Mutating a nanobody against a limonene-1,2-epoxide hydrolase domain-containing protein

The target is a limonene-1,2-epoxide hydrolase domain-containing protein from an Actinomycetes bacterium.

Target sequence: MTTIMTPGQLVSDFISAFNNRDLDAALAMVDDECEYDNVPMGKVVGPEGMRASLAPFIGGCDQVEWLVSHQVESGSMHAGVVMNERVDRFHLGDHWLEIAVAGLFVIRNGRIVLWRDYFDKQTFLDQMSA

Starting nanobody, numbered sequentially like the target: QVKLEESGGGLVQAGRSLRLSCAASEHIDSFYMMGWFRQAPGKERESVAVILVGRGATSYADSVKGRFTISRDNAKKTLYLQMNSLKPEDTAVYYCAAYSYPDPLPPSWGQGTQVTVSS

Predicted complex (target, then binder):
């Protein structure tokens, strides 16, 4: 007997898929018109656009550790909203990249239709340069 | 718009070598990360090798470590992938991708070059 999925549980599974570097599993949870809005960096729509954007970066990492510290949810799988506070860590080459993120997720009819991440652009860019 | 063009693919016998080139329309320092990716028929595109441009750090898929080397020539605006000891499972379309300053999403992708490794 499976437990009824909640918006918060869906988002937790979504984050877990990235921690396993399983982009197929993650993208199976998003709507065909899902907006991926990386606020300081740009926006794409749909699972193919998301794959083209995420796959090179995630695939270049040998470890991904997205660590949720707080999460709140409202609504249902039909119409829900989730917000979390997390630290996204990426191991690439011989060092860790680390960025604090606040995420907003909108769920409609069992699928994520919006994934919007807020973070400090300069903090990210500083870690990419020598 | 950044343009990336891959070249150097072809049909090659297992155990042999091939070098792929990715010519960029912009100076390599315009990117913070570049890499090579591949897609076999019926499979998802996967990472092969990446480089953090500023730091020079590289990362390789386990399946190609010790056989493939990513490198660049800034004067020629070109990223390379040296592929040694090729195996049939390396058969794929190989793509170059780059994340540009200041708005890296979506990254730029090339159109791909076919590599076919026969036994």
């Amino acid at each position: 007997m499976t437990t009824i999925m909640t918006p918060g549980q869906l988002v937790s599974d979504f984050i877990s898929a990235f921690n396993n570097r399983d982009l197929d599993a993650a993208l199976a949870m998003v709507d065909d018109e899902c907006e991926y809005d990386n606020v300081p960096m740009g926006k794409v729509v749909g699972p193919e656009g998301m794959r083209a954007s995420l796959a090179p970066f995630i695939g270049g990492c040998d470890q991904v550790e997205w660590l949720v510290s707080h999460q709140v949810e409202s609504g249902s799988m039909h119409a829900g909203v989730v917000m979390n506070e997390r630290v996204d860590r990426f191991h690439l080459g011989d060092h860790w990249l680390e960025i604090a993120v606040a995420g907003l997720f909108v769920i409609r009819n069992g699928r994520i239709v919006l994934w919007r991440d807020y973070f400090d652009k300069q903090t990210f860019l500083d870690q990419m340069s020598a | 718009q950044v343009k990336l063009e891959e070249s150097g693919g072809g049909l090659v016998q297992a155990g042999r070598s091939l070098r792929l080139s990715c010519a960029a329309s912009e100076h390599i320092d315009s990117f913070y990360m570049m890499g090579w990716f591949r897609q076999a028929p019926g499979k998802e595109r996967e990472s092969v090798a990446v480089i953090l441009v500023g730091r020079g750090a590289t990362s390789y898929a386990d399946s190609v470590k010790g056989r493939f080397t990513i490198s660049r020539d800034n004067a020629k605006k070109t990223l390379y992938l040296q592929m040694n000891s090729l195996k049939p499972e390396d058969t794929a379309v190989y793509y170059c991708a780059a994340y540009s300053y200041p708005d890296p999403l979506p990254p730029s992708w090339g159109q791909g070059t076919q590599v076919t490794v026969s036994s």

All structures here are computed rather than measured, as is every verdict on whether binding rises, falls or holds.

What does P106→I do in the nanobody's CDR3? Result: predicted binding is improved. Proline touches only the target's V44, whereas isoleucine also reaches A52 and S53 on a helix. Next door, the binder's L105 gains a backbone hydrogen bond to S53. A branched hydrophobic side chain probably fills this spot better, and the mutant becomes the reference.

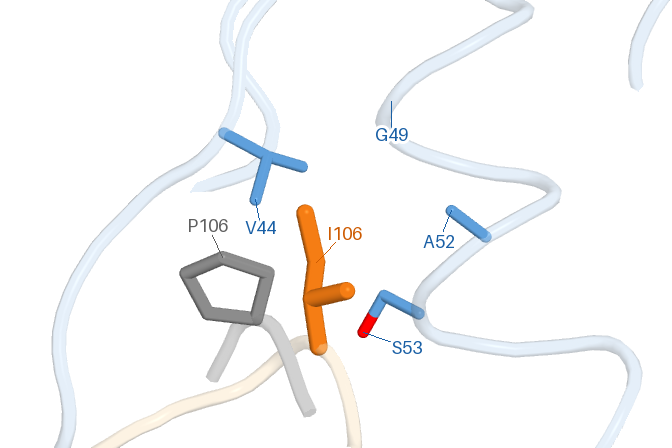
P106→I near target V44, A52 and S53, with the old side chain gray, the new one orange and the target blue. The close-ups each come from a single predicted structure, whose polar contacts are dashed; a bond that most other predictions lack is treated as absent in the text.

What about R55→V/S59→T in CDR2? Result: predicted affinity decreases sharply, and the pair is dropped. In the reference, R55 lies against the target's H95, L97 and M128 to A130, hydrogen bonding to the backbone of Q127 and A130, while S59 touches target L92. The mutant cannot be placed reliably on the target. Losing arginine's reach is a plausible cause, but the two mutations cannot be separated.

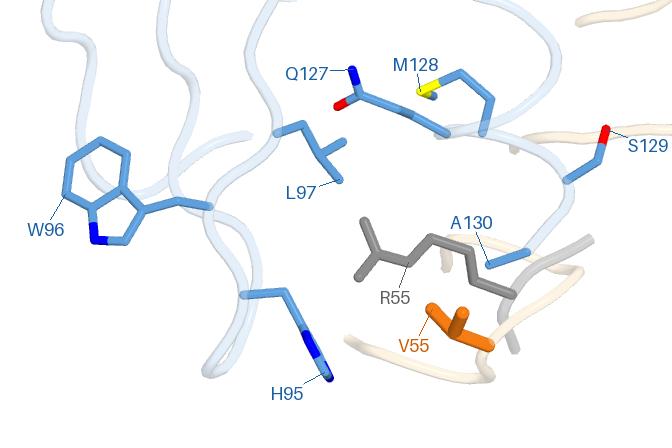
R55→V near target H95, L97 and Q127 to A130.

How does A57→I fare, also in CDR2? Result: the mutant is a better predicted binder. Alanine meets only the target's H95, and isoleucine keeps that contact while extending to L92. The extra hydrophobic packing seems to outweigh the contacts that the binder's R55 gives up with H95 and A130. I57 joins the reference.

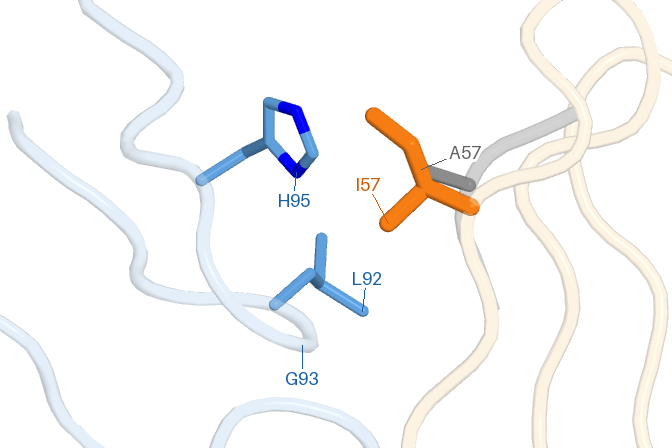
A57→I near target L92, G93 and H95.

What happens with L52→F in the same loop? Result: computed binding goes down steeply. Leucine sits against the target's L97 and M128. Phenylalanine keeps M128 but trades L97 for F57 and L92, the nanobody shifts, and its Y99 loses a hydrogen bond to target S53. The ring may be too bulky for the original fit, so leucine stays.

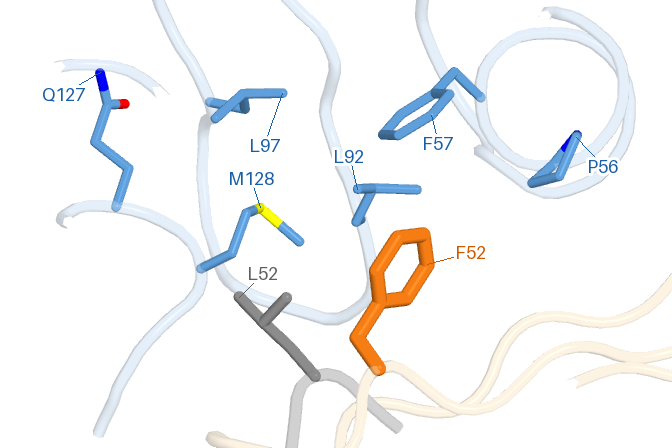
L52→F near target F57, L92, L97 and M128.

And S59→M in CDR2? Result: this mutation is predicted to be strongly deleterious. Serine touches just the target's L92, and methionine adds F57 and G60. However, the nanobody moves, separating its L52 from target L97 and its I57 from H95. The longer side chain appears to make its contacts at its neighbours' expense, and it is not kept.

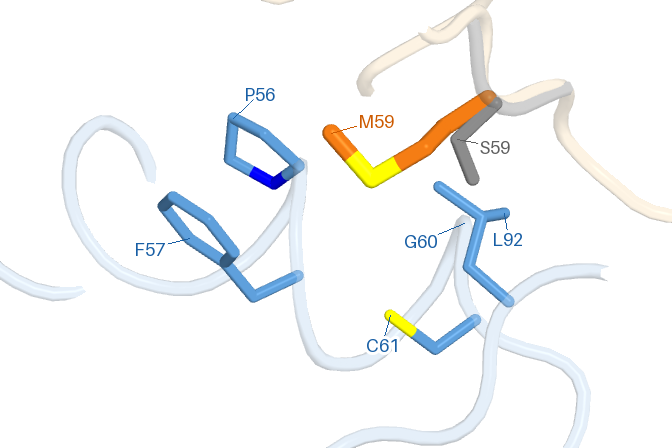
S59→M near target F57, G60 and L92, with the old binder laid onto the new pose.

What does S59→Y do there? Result: predicted binding is greatly reduced. Tyrosine retains the target's L92 and adds G60, but over in CDR3 the binder's L105 loses target G42, K43 and V44. Bulk here may disturb how the far side of the interface settles. Serine remains.

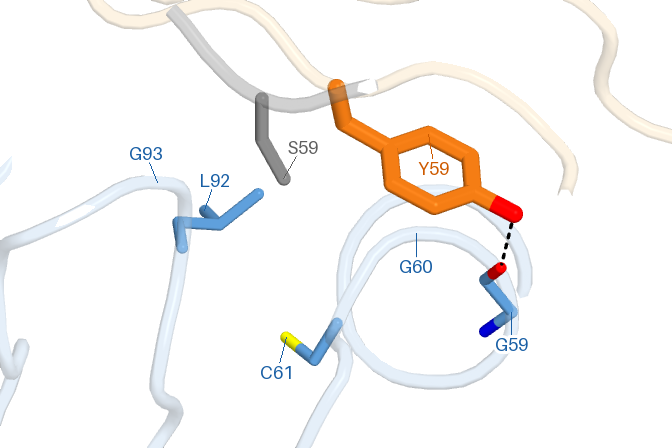
S59→Y near target G59, G60 and L92.

How does CDR3 respond to L105→P? Result: predicted affinity decreases. Leucine spreads across the target's strand residues N38 and M41 to V44. Proline preserves the backbone hydrogen bond to target S53 but loses all that packing, probably because its compact ring cannot reach the strands. The reference keeps leucine.

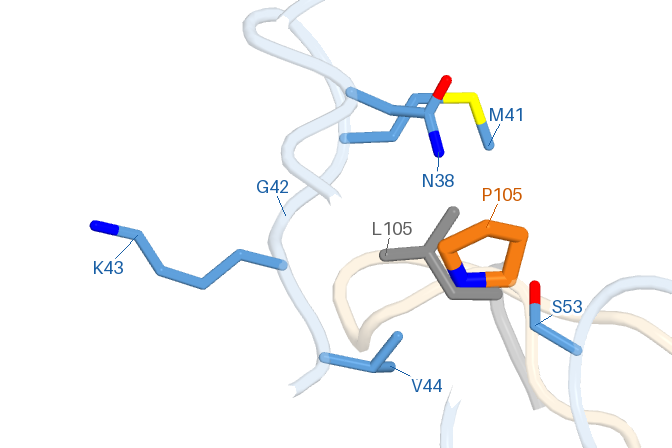
L105→P near target N38, M41 to V44 and S53.

What comes of M33→F/I106→L, in CDR1 and CDR3? Result: computed binding goes up. Methionine touches the target's F57, while phenylalanine spans both F57 and L92. In the current reference I106 contacts target V44 and S53, and leucine adds A52. Both extend nonpolar packing, so either or both could account for the gain. The pair is carried forward.

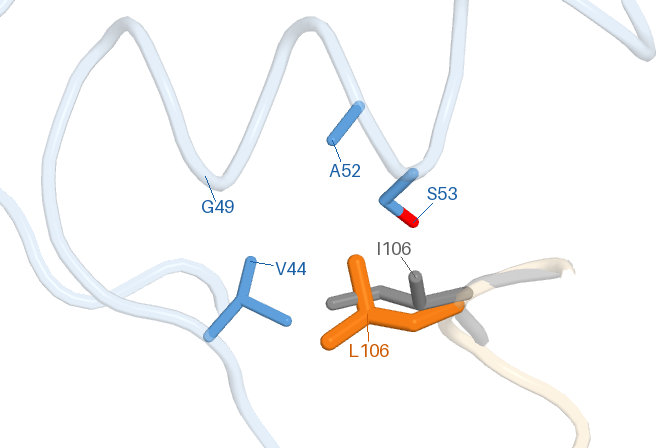
I106→L near target V44, A52 and S53.

What is the effect of Y99→F in CDR3? Result: the mutant is a much poorer predicted binder and is set aside. Tyrosine rests on the target's P56 and F57 and hydrogen bonds to the backbone of S53 and F57. Phenylalanine keeps only the P56 contact. Since it differs by just a hydroxyl, that group likely anchors the ring on this helix.

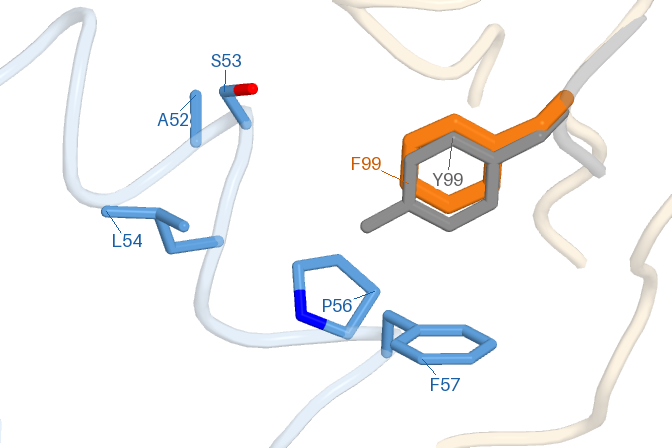
Y99→F near target S53, P56 and F57.

What about Y99→L/P104→V, both in CDR3? Result: predicted binding is severely reduced. Leucine makes no lasting contact with the target, forfeiting tyrosine's packing and hydrogen bonds. Valine keeps proline's contact with target M41 and adds F124. Given the previous mutant, losing Y99 is the likelier cause, though valine's own effect is unknown. Neither is adopted.

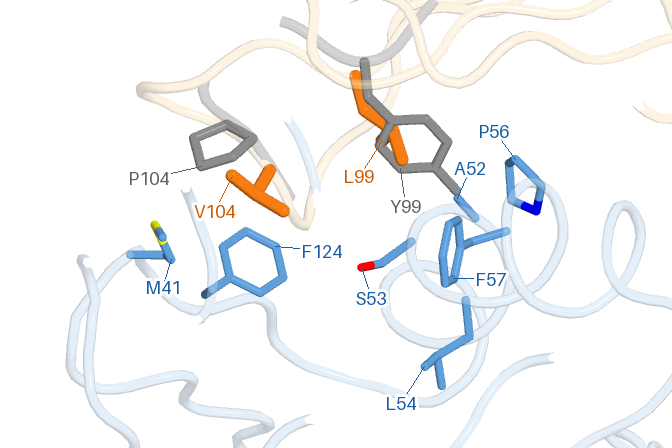
Y99→L/P104→V near target M41, S53, P56, F57 and F124.

How does Y101→F play out in CDR3? Result: it is predicted to be about neutral. Either ring leans on the target's L125. Tyrosine makes no hydrogen bond to the target in the current reference, which may be why its hydroxyl is dispensable. With nothing gained, Y101 stays.

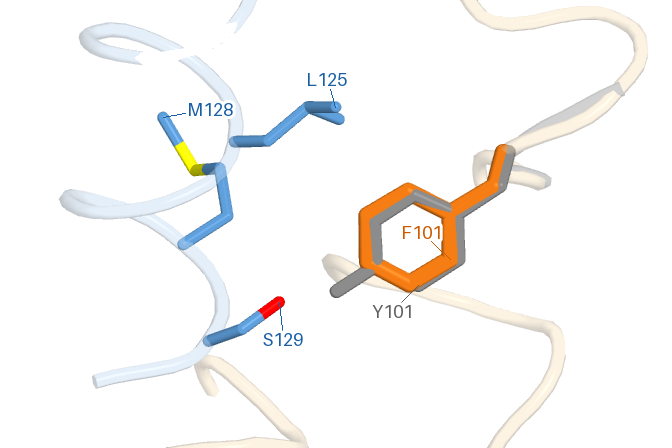
Y101→F near target L125, M128 and S129.

And F33→L in CDR1? Result: predicted binding is essentially unchanged. Leucine holds on to the target's F57 but lets go of L92. Meanwhile the binder's V50 picks up L92 and its Y32 picks up F57, perhaps compensating. An aromatic ring seems optional here, but the reference retains F33.

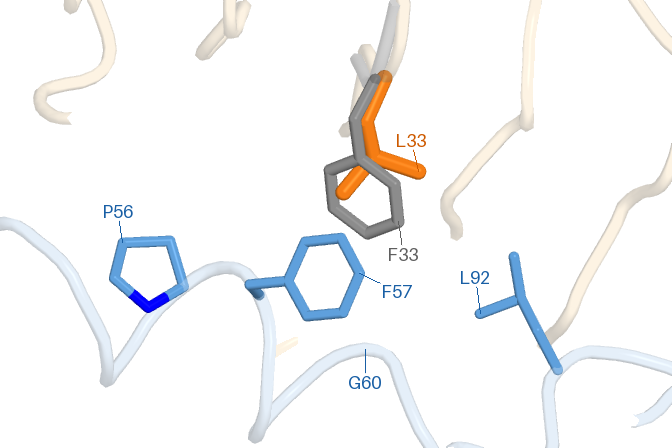
F33→L near target F57 and L92.

What happens with I57→M/S59→Y in CDR2? Result: computed binding goes down a long way. Both positions lose the target's L92, with methionine touching only H95 and tyrosine lying against G60 and D62. S59→Y was already strongly deleterious alone in the predictions, so this says little about methionine. Both are discarded.

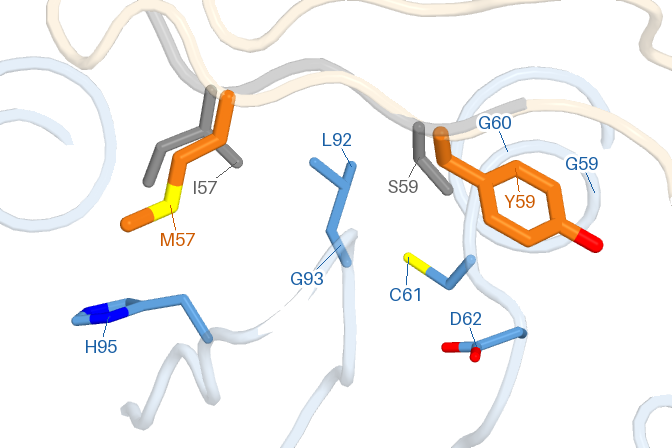
I57→M/S59→Y near target G60, D62, L92 and H95.

What does Y99→R do in CDR3? Result: predicted affinity decreases greatly. Arginine still hydrogen bonds to the backbone of target S53, but loses the bond to F57 and the packing on P56 and F57. A flexible, charged donor apparently cannot stand in for a ring that carries a hydroxyl. Tyrosine stays.

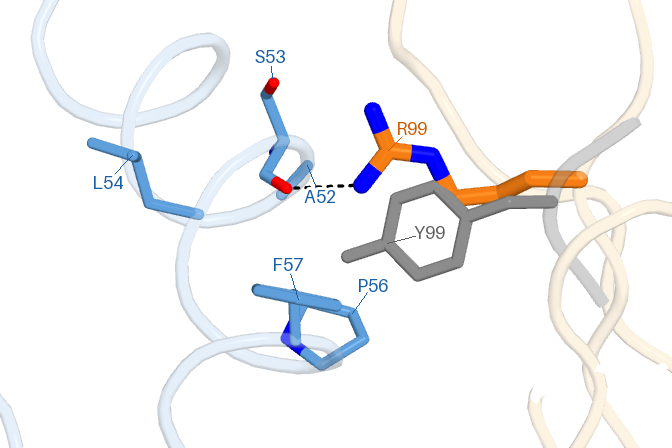
Y99→R near target S53, P56 and F57.

How about Y99→N? Result: this is a far poorer predicted binder and is not kept. Asparagine only grazes the target's S53 and P56, and the binder's L105 loses target G42 and K43. The amide can form hydrogen bonds, but it is probably too short to make tyrosine's or to cover the same surface.

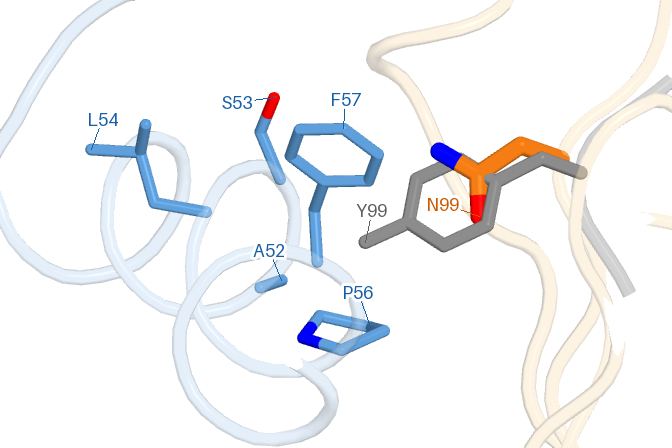
Y99→N near target S53, P56 and F57.

What follows from S59→D in CDR2? Result: predicted binding is reduced. Aspartate keeps serine's contact with the target's L92, and also touches G93 and hydrogen bonds to its backbone. It brings a negative charge close to target D62, however, and repulsion may outweigh the new bond. Serine is retained.

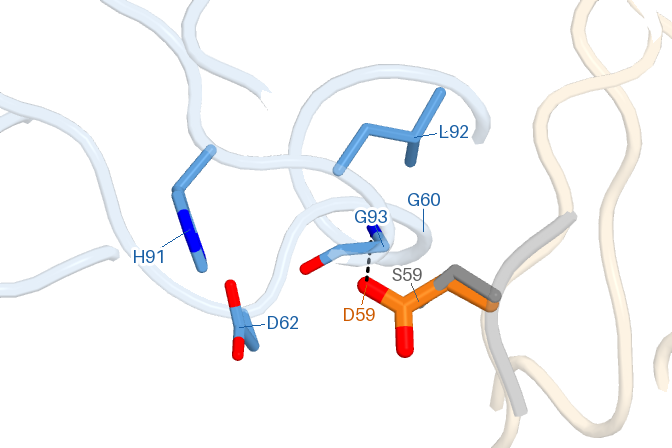
S59→D near target D62, L92 and G93.

The best design overall carries M33→F/A57→I/P106→L. It is a much better predicted binder than the starting nanobody, and its interface is modelled with confidence.

Final sequence: QVKLEESGGGLVQAGRSLRLSCAASEHIDSFYFMGWFRQAPGKERESVAVILVGRGITSYADSVKGRFTISRDNAKKTLYLQMNSLKPEDTAVYYCAAYSYPDPLLPSWGQGTQVTVSS

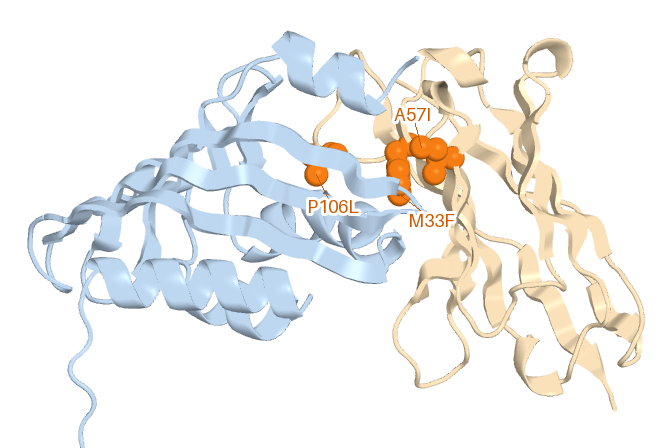
The final complex, with the target pale blue, the binder pale orange and the side chains that differ from the start shown as orange spheres.

For this target, the predictions favor hydrophobic packing around a hydrogen-bonding tyrosine. The binder's Y99 appears to need both ring and hydroxyl to engage target S53, P56 and F57. Leucine at binder position 105 covers the target's strands, and leucine or isoleucine at 106 bridges target V44 and the helix at A52 and S53. Isoleucine at 57 reaches target L92 and H95. Position 33 accepts phenylalanine or leucine against target F57, and 101 accepts tyrosine or phenylalanine against target L125.

In CDR2, the predictions favor leucine at 52 against target L97 and M128, and a small, neutral serine at 59. R55, lying along the target's C-terminal end, is worth keeping, though it was never changed alone. They argue against replacing Y99, proline at 105 or 106, phenylalanine at 52, and bulk or negative charge at 59. Added contacts seem to help only when the rest of the nanobody can stay in place.